# Swaps in a minibinder against a bacterial nucleotidyl transferase domain

The target is a bacterial polymerase nucleotidyl transferase domain-containing protein.

Target sequence: MLKTAYKETEHAELKEAVEKLVTEYGPIKKIILFGSQARGQVDSYSDTDLIVIKEMDKSFVARQASLPFLPLPADVFVYTPQEFELMQKNENPFIINALSSSRVLYPL

Starting binder sequence: MRMTEEEFERLARLAREAAREIGIPESVADRYLEAWARGEARRDFRIILALLKMGLSDEEVRRELVEFLEKKQ

Here is the predicted structure of the unmutated complex.
Amino acid sequence: MLKTAYKETEHAELKEAVEKLVTEYGPIKKIILFGSQARGQVDSYSDTDLIVIKEMDKSFVARQASLPFLPLPADVFVYTPQEFELMQKNENPFIINALSSSRVLYPL
Amino acid sequence: MRMTEEEFERLARLAREAAREIGIPESVADRYLEAWARGEARRDFRIILALLKMGLSDEEVRRELVEFLEKKQ
């Protein structure tokens, strides 16, 4: 019961976060959940890890500073489509590991 | 996700260079490095770690670290 209640609360907040990103930080090409939440290892204090793919002129740090406030604690990593593609092509260890247990949240 | 010793040494060198570039003491960069080594400032640490994993050149990473340090001042 407690475990289920936390999961439902985090699911609703995650859905709200995705909707907020799409509406306030758009246009977004993709949002990917990874890490413990994607593996279903949810507890009340687990952080949410998100990759956001969008066209962007800003530096990596600057794009992080422009993120809207989200309704849950989340680590959001913003990459351009070109950066994401190159990291995958080059078998970047962070991206390969992240995608090994991931779920696409947007587009639906 | 974890930082290798080589990545930490690279980060330390570049963060100190970035501090010098903007005219702040290298000890400011060292305090961030020590906090990250202790697992503190988790949000900032994850962002910096992701930066180090992008495959960017030292020059590109240093420019991002300049911006990071400027925002923290």

All structures and outcomes here are computed predictions, untested by experiment.

## Candidate 1: p.Arg42Asn

Binder Arg42, in helix 3, forms a salt bridge with target Asp47. The p.Arg42Asn form is predicted to perform on a par with the starting design, which remains the running best. Asn42 finds no lasting partner, the binder shifts, and its Arg46 loses a salt bridge to target Asp49. These charge pairs appear dispensable here.

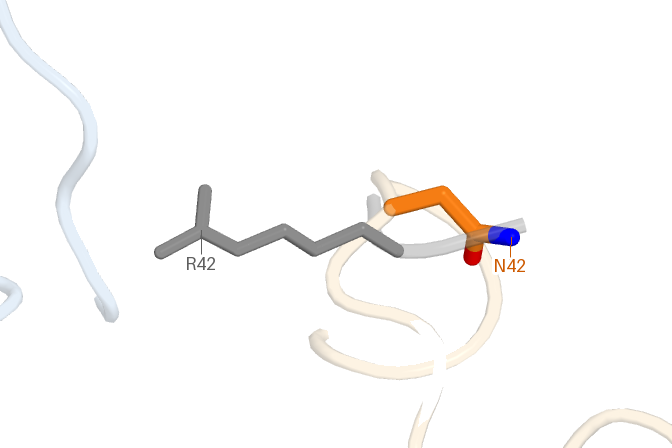
The p.Arg42Asn site, with the old binder overlaid on the new pose, the old side chain gray and the new orange; target residues, otherwise blue, are too distant to appear. Throughout, dashed lines are the polar contacts of just the one model drawn; the discussion ignores those that don't recur across predictions.

## Candidate 2: p.Lys53Arg

Binder Lys53, in helix 3, lies against target Phe94 and makes a backbone hydrogen bond to target Asn92. The swap is a predicted gain for binding and is carried forward. Arginine keeps both contacts, while binder Met1 leaves Phe94. The flat guanidinium group may suit the aromatic ring better, though the contacts alone do not explain the gain.

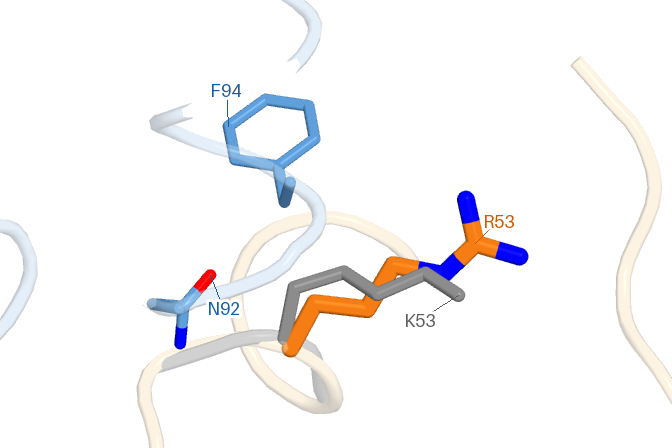
The p.Lys53Arg swap beside target Asn92 and Phe94.

## Candidate 3: p.Gly55Ser

Binder Gly55 sits in a loop and only grazes target Asn92. Introducing p.Gly55Ser sharply decreases predicted affinity. No reliable binding pose emerges. The turn after helix 3 may need backbone angles that glycine adopts more easily than serine.

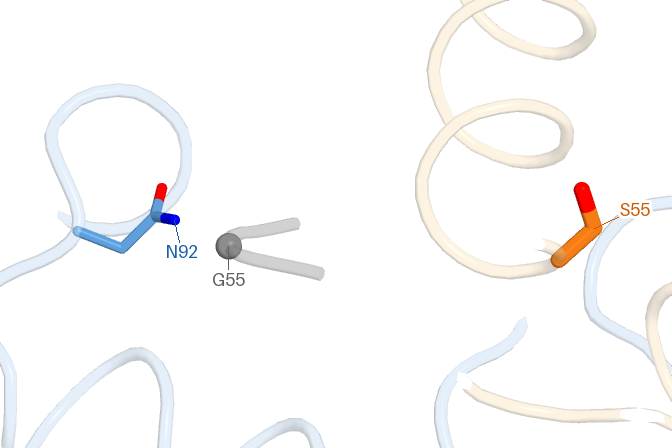
The p.Gly55Ser variant overlaid on the earlier pose, with target Asn92.

## Candidate 4: p.Ile47Phe

Binder Ile47, in helix 3, rests against target Phe60 and Gln64. Judged against the running best, p.Ile47Phe confers diminished predicted binding. The binder's placement becomes uncertain, perhaps because a rigid ring is too bulky for the space isoleucine fills.

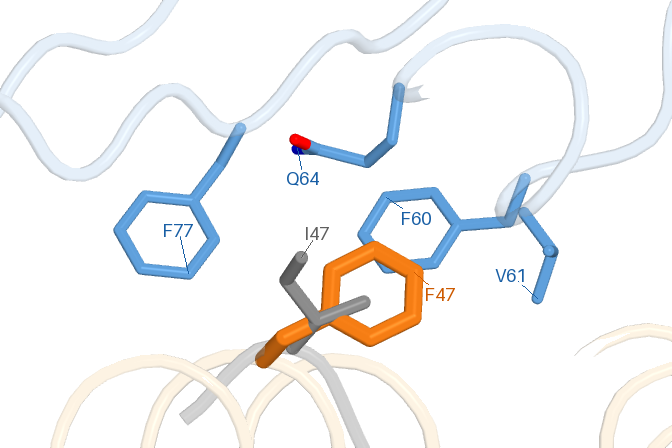
The p.Ile47Phe swap among target Phe60, Val61, Gln64 and Phe77.

## Candidate 5: p.Arg46Ser

Binder Arg46, in helix 3, forms salt bridges with target Asp49 and Asp75. The computed verdict on p.Arg46Ser is stabilizing for binding, and it joins Arg53 in the running best.

Ser46 sits against target Asp75 and Val76 in a shifted pose. Binder Met1 gains contact with target Phe34 and a backbone hydrogen bond to Asp75, while binder Arg42 bonds to the backbone of target Ala74. A small side chain may let the helix settle against this strand, outweighing the lost salt bridges.

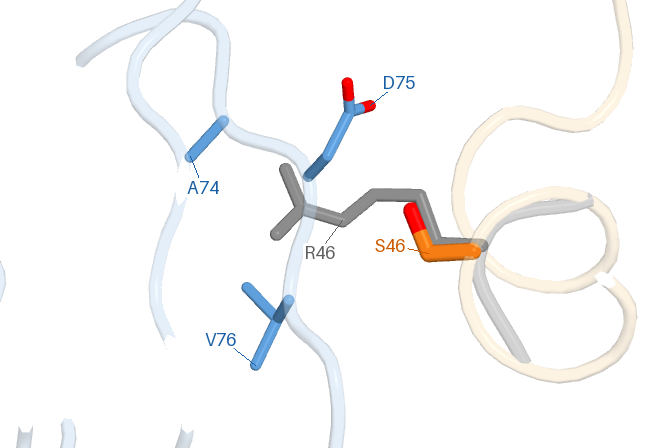
The p.Arg46Ser swap with target Ala74, Asp75 and Val76, the old binder overlaid on the new pose.

## Candidate 6: p.Lys71Gln

Binder Lys71, in helix 4, touches target Val61. The p.Lys71Gln form is modelled as performing on a par with the running best and is not kept. Glutamine makes the same contact, suggesting that the positive charge matters little.

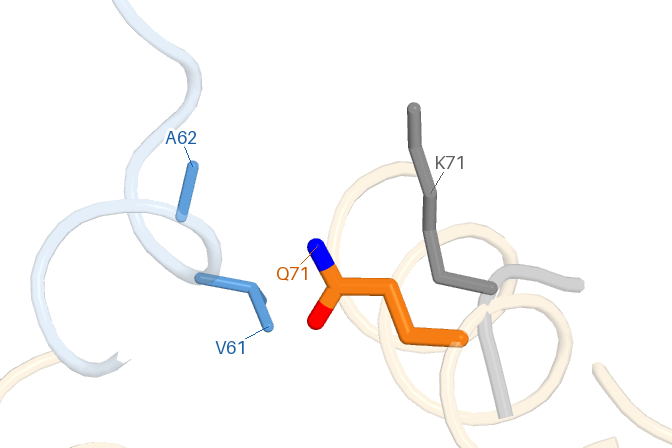
The p.Lys71Gln swap near target Val61 and Ala62.

## Candidate 7: p.Arg43Pro, p.Ser46Asn and p.Met54Lys

All three swaps lie in binder helix 3. Arg43 hydrogen-bonds to the backbone of target Gln64 and Leu67 and touches target Phe69. Ser46 meets target Asp75 and Val76. Met54 contacts target Phe60, Tyr79 and Glu83, with a backbone hydrogen bond to Asn92.

Together they are a large predicted loss for binding. No dependable pose remains. Proline could distort the helix, asparagine could crowd the target strand, and lysine puts a charge beside aromatic rings, but this candidate cannot separate those effects.

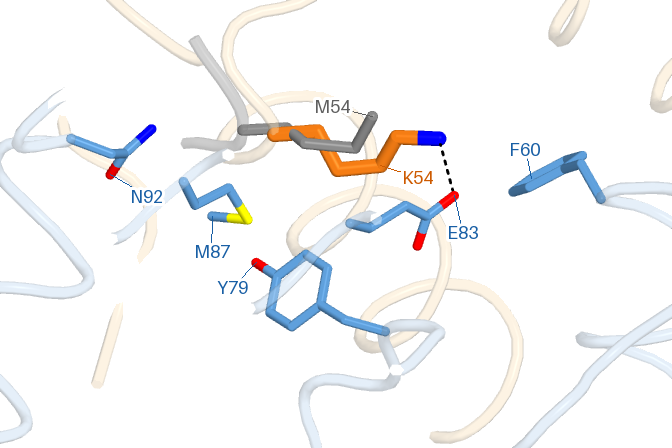
The p.Met54Lys swap with target Phe60, Tyr79, Glu83, Met87 and Asn92.

## Candidate 8: p.Ile48Ala

Binder Ile48, in helix 3, has no persistent target contact. Introducing p.Ile48Ala leaves predicted affinity about unchanged, so isoleucine stays. Ala48 touches target Phe60, and binder Leu51 reaches target Arg63, but binder Arg43 loses its bond to target Gln64. These small rearrangements may cancel out.

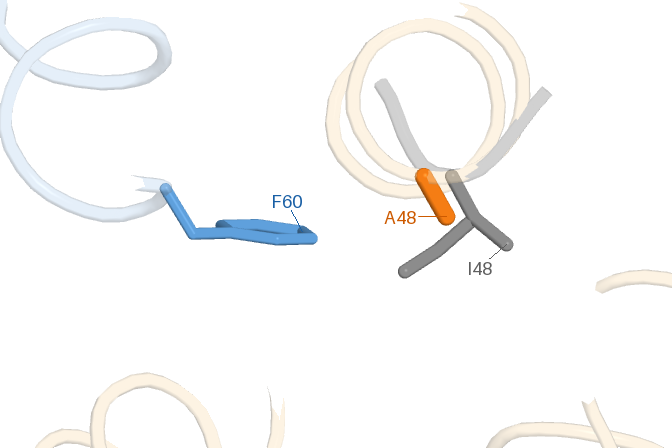
The p.Ile48Ala swap beside target Phe60.

## Candidate 9: p.Ala50Ile

Binder Ala50, in helix 3, nestles against target Phe77 and Tyr79, with a backbone hydrogen bond to the latter. Judged against the running best, p.Ala50Ile confers greatly diminished predicted binding. Isoleucine contacts target Gln64 and Phe77 in a shifted pose, losing Tyr79, and binder Met1 leaves target Phe34, Asp75 and Phe77. The branched side chain probably pushes the helix out of a close fit.

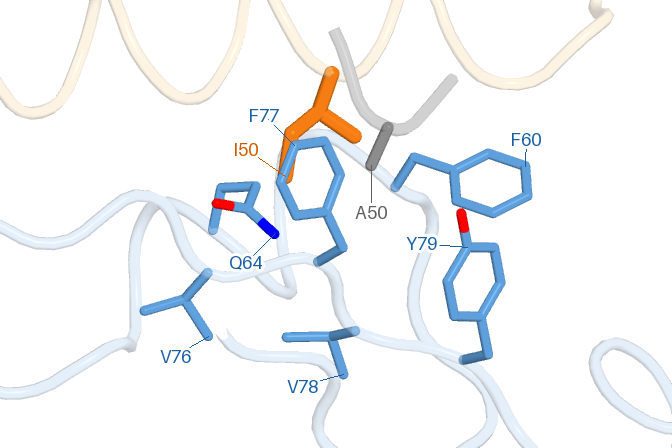
The p.Ala50Ile swap among target Phe60, Gln64 and Val76 through Tyr79.

## Candidate 10: p.Met54Val, p.Gly55Ser and p.Lys72Glu

Binder Met54 contacts target Phe60, Tyr79, Glu83 and Asn92. The binder's loop residue Gly55 brushes target Asn92, and its Lys72, in helix 4, just reaches target Gln64. The computed verdict on the combination is strongly destabilizing for binding. The binder cannot be placed reliably. Since p.Gly55Ser does similar damage alone, it may be explanation enough, leaving the other swaps' effects unknown.

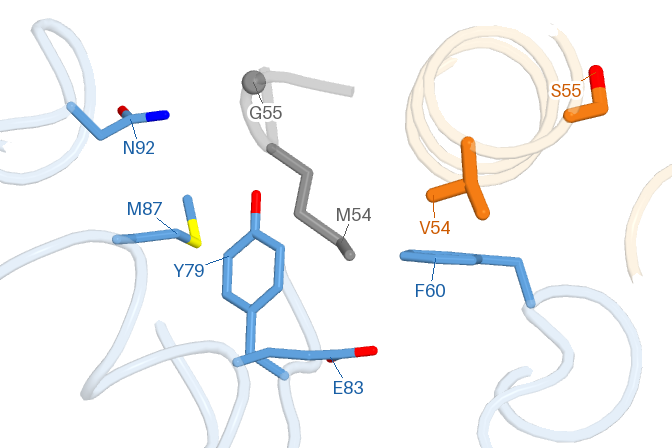
The p.Met54Val and p.Gly55Ser swaps overlaid on the earlier pose, with target Phe60, Tyr79, Glu83, Met87 and Asn92.

## Candidate 11: p.Arg43Pro

Binder Arg43 bonds to the backbone of target Gln64 and Leu67 and leans on target Phe69. The p.Arg43Pro form is predicted to perform far worse than the running best. It has no trustworthy pose. Proline cannot donate those hydrogen bonds and may disturb helix 3, which could also account for candidate 7.

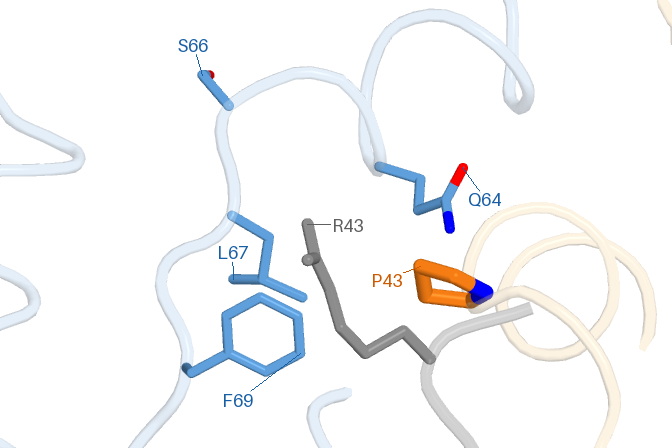
The p.Arg43Pro variant overlaid on the earlier pose, with target Gln64, Ser66, Leu67 and Phe69.

## Candidate 12: p.Asp44Thr, p.Met54Ser and p.Glu64Asn

In binder helix 3, Asp44 hydrogen-bonds to target Gln64, and Met54 contacts target Phe60, Tyr79, Glu83 and Asn92. Binder Glu64, in helix 4, touches target Phe60 and bonds to its backbone. The combination is a predicted gain for binding, and all three swaps enter the running best.

Binder Thr44 and Asn64 retain their predecessors' contacts, while Ser54 only skims the target. Removing two negative charges may make those polar contacts cheaper to bury, but this candidate alone credits no single swap.

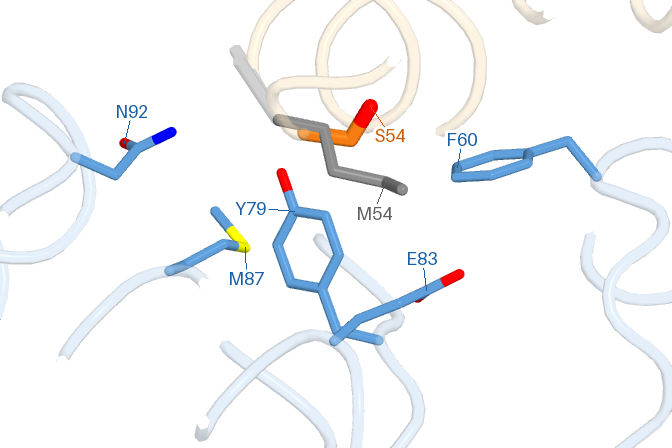
The p.Met54Ser swap facing target Phe60, Tyr79, Glu83, Met87 and Asn92.

## Candidate 13: p.Thr44Asp

Binder Thr44 hydrogen-bonds to target Gln64. Restoring aspartate sharply decreases predicted affinity. Asp44 holds no steady contact, and binder Met1 loses its bond to target Asp75. This supports a role for threonine in the preceding gain. Aspartate does bond to Gln64 in the earlier design, so its cost probably depends on the residues at binder positions 54 and 64.

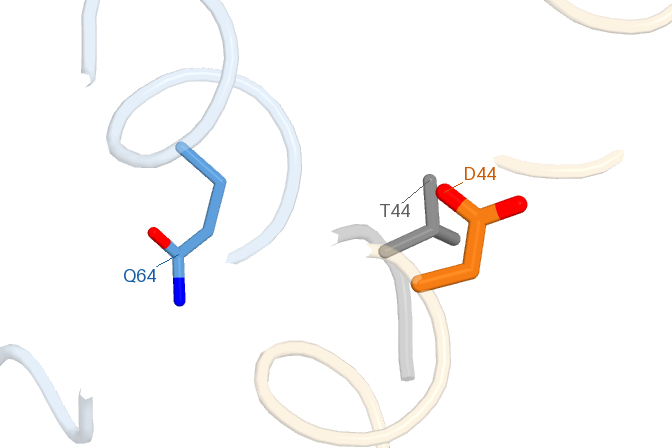
The p.Thr44Asp swap beside target Gln64.

## Candidate 14: p.Ser54Met

Binder Ser54 lightly touches target Phe60, Tyr79, Met87 and Asn92. Judged against the running best, p.Ser54Met confers no clear change in predicted binding, so serine stays. Methionine packs against target Tyr79, Glu83 and Met87 without evident benefit. The serine therefore seems unlikely to drive the gain in candidate 12.

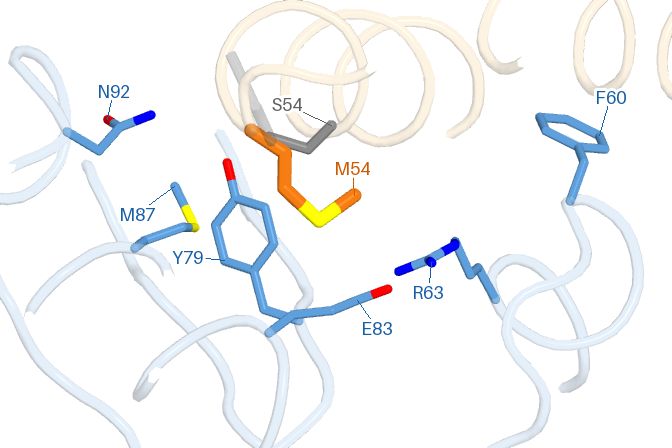
The p.Ser54Met swap with target Phe60, Arg63, Tyr79, Glu83, Met87 and Asn92.

## Candidate 15: p.Leu49Pro, p.Leu51Met and p.Phe68Leu

In binder helix 3, Leu49 contacts target Phe77, and Leu51 contacts target Phe60. Binder Phe68, in helix 4, covers target Phe60 and Val61. The computed verdict on these swaps is strongly destabilizing for binding.

Binder Pro49 loses its contact, Met51 still meets target Phe60, and Leu68 keeps only target Val61. Binder Met1 and Arg42 also lose their bonds to target Asp75. A proline within the helix is a plausible cause, though the lost aromatic ring or the methionine may contribute.

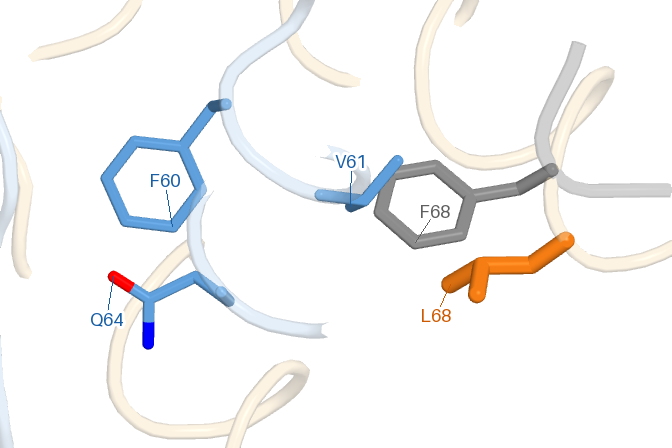
The p.Phe68Leu swap near target Phe60, Val61 and Gln64.

## Candidate 16: p.Leu51Val

Binder Leu51 presses against target Phe60. The p.Leu51Val form is predicted to perform far worse than the running best. Valine scarcely reaches the ring, binder Arg43 loses its bond to target Gln64, and binder Met1 loses its bond to target Asp75. The shorter side chain probably leaves a gap that loosens the wider interface.

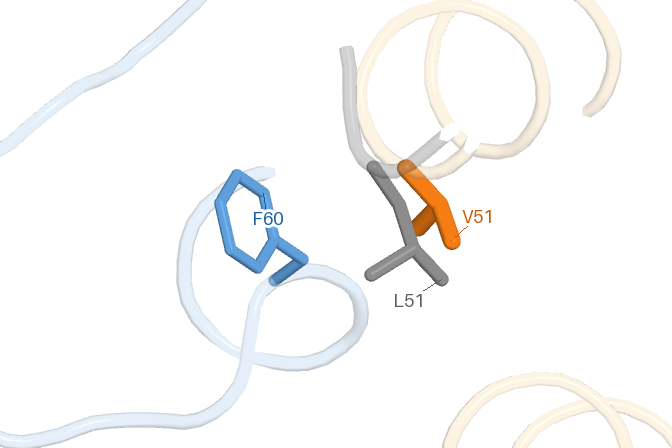
The p.Leu51Val swap beside target Phe60.

## The overall best and what the predictions favor

Candidate 12 is the overall best, carrying p.Asp44Thr, p.Arg46Ser, p.Lys53Arg, p.Met54Ser and p.Glu64Asn. It is predicted to bind far better than the start, with a confidently modelled interface.

Final binder sequence: MRMTEEEFERLARLAREAAREIGIPESVADRYLEAWARGEARRTFSIILALLRSGLSDEEVRRNLVEFLEKKQ

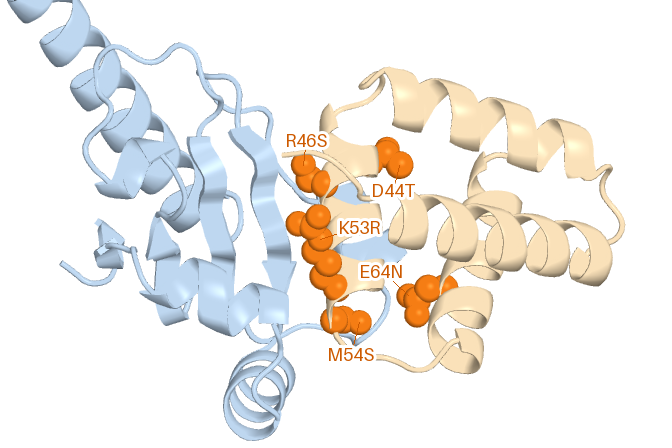
The whole final complex, with the target pale blue, the binder pale orange and side chains that differ from the start as orange spheres.

The predictions favor a close hydrophobic fit around target Phe60, Phe77 and Tyr79. In the binder, that means isoleucine at 47, a small alanine at 50 and leucine's reach at 51. Binder Leu49 and Phe68 add packing, though neither is tested alone.

Around this core, the favored binder residues are Arg43 for bonding to the target backbone, Thr44 for target Gln64, a small Ser46 against target Asp75 and Val76, and Arg53 against target Phe94. Binder positions 42, 48 and 71 each tolerate the swap tried, and 54 accepts serine or methionine.

The predictions disfavor proline in binder helix 3, extra bulk at 47 or 50, a shorter side chain at 51, a return to aspartate at 44 and serine in place of Gly55. Overall, they appear to reward a well-seated helix more than salt bridges.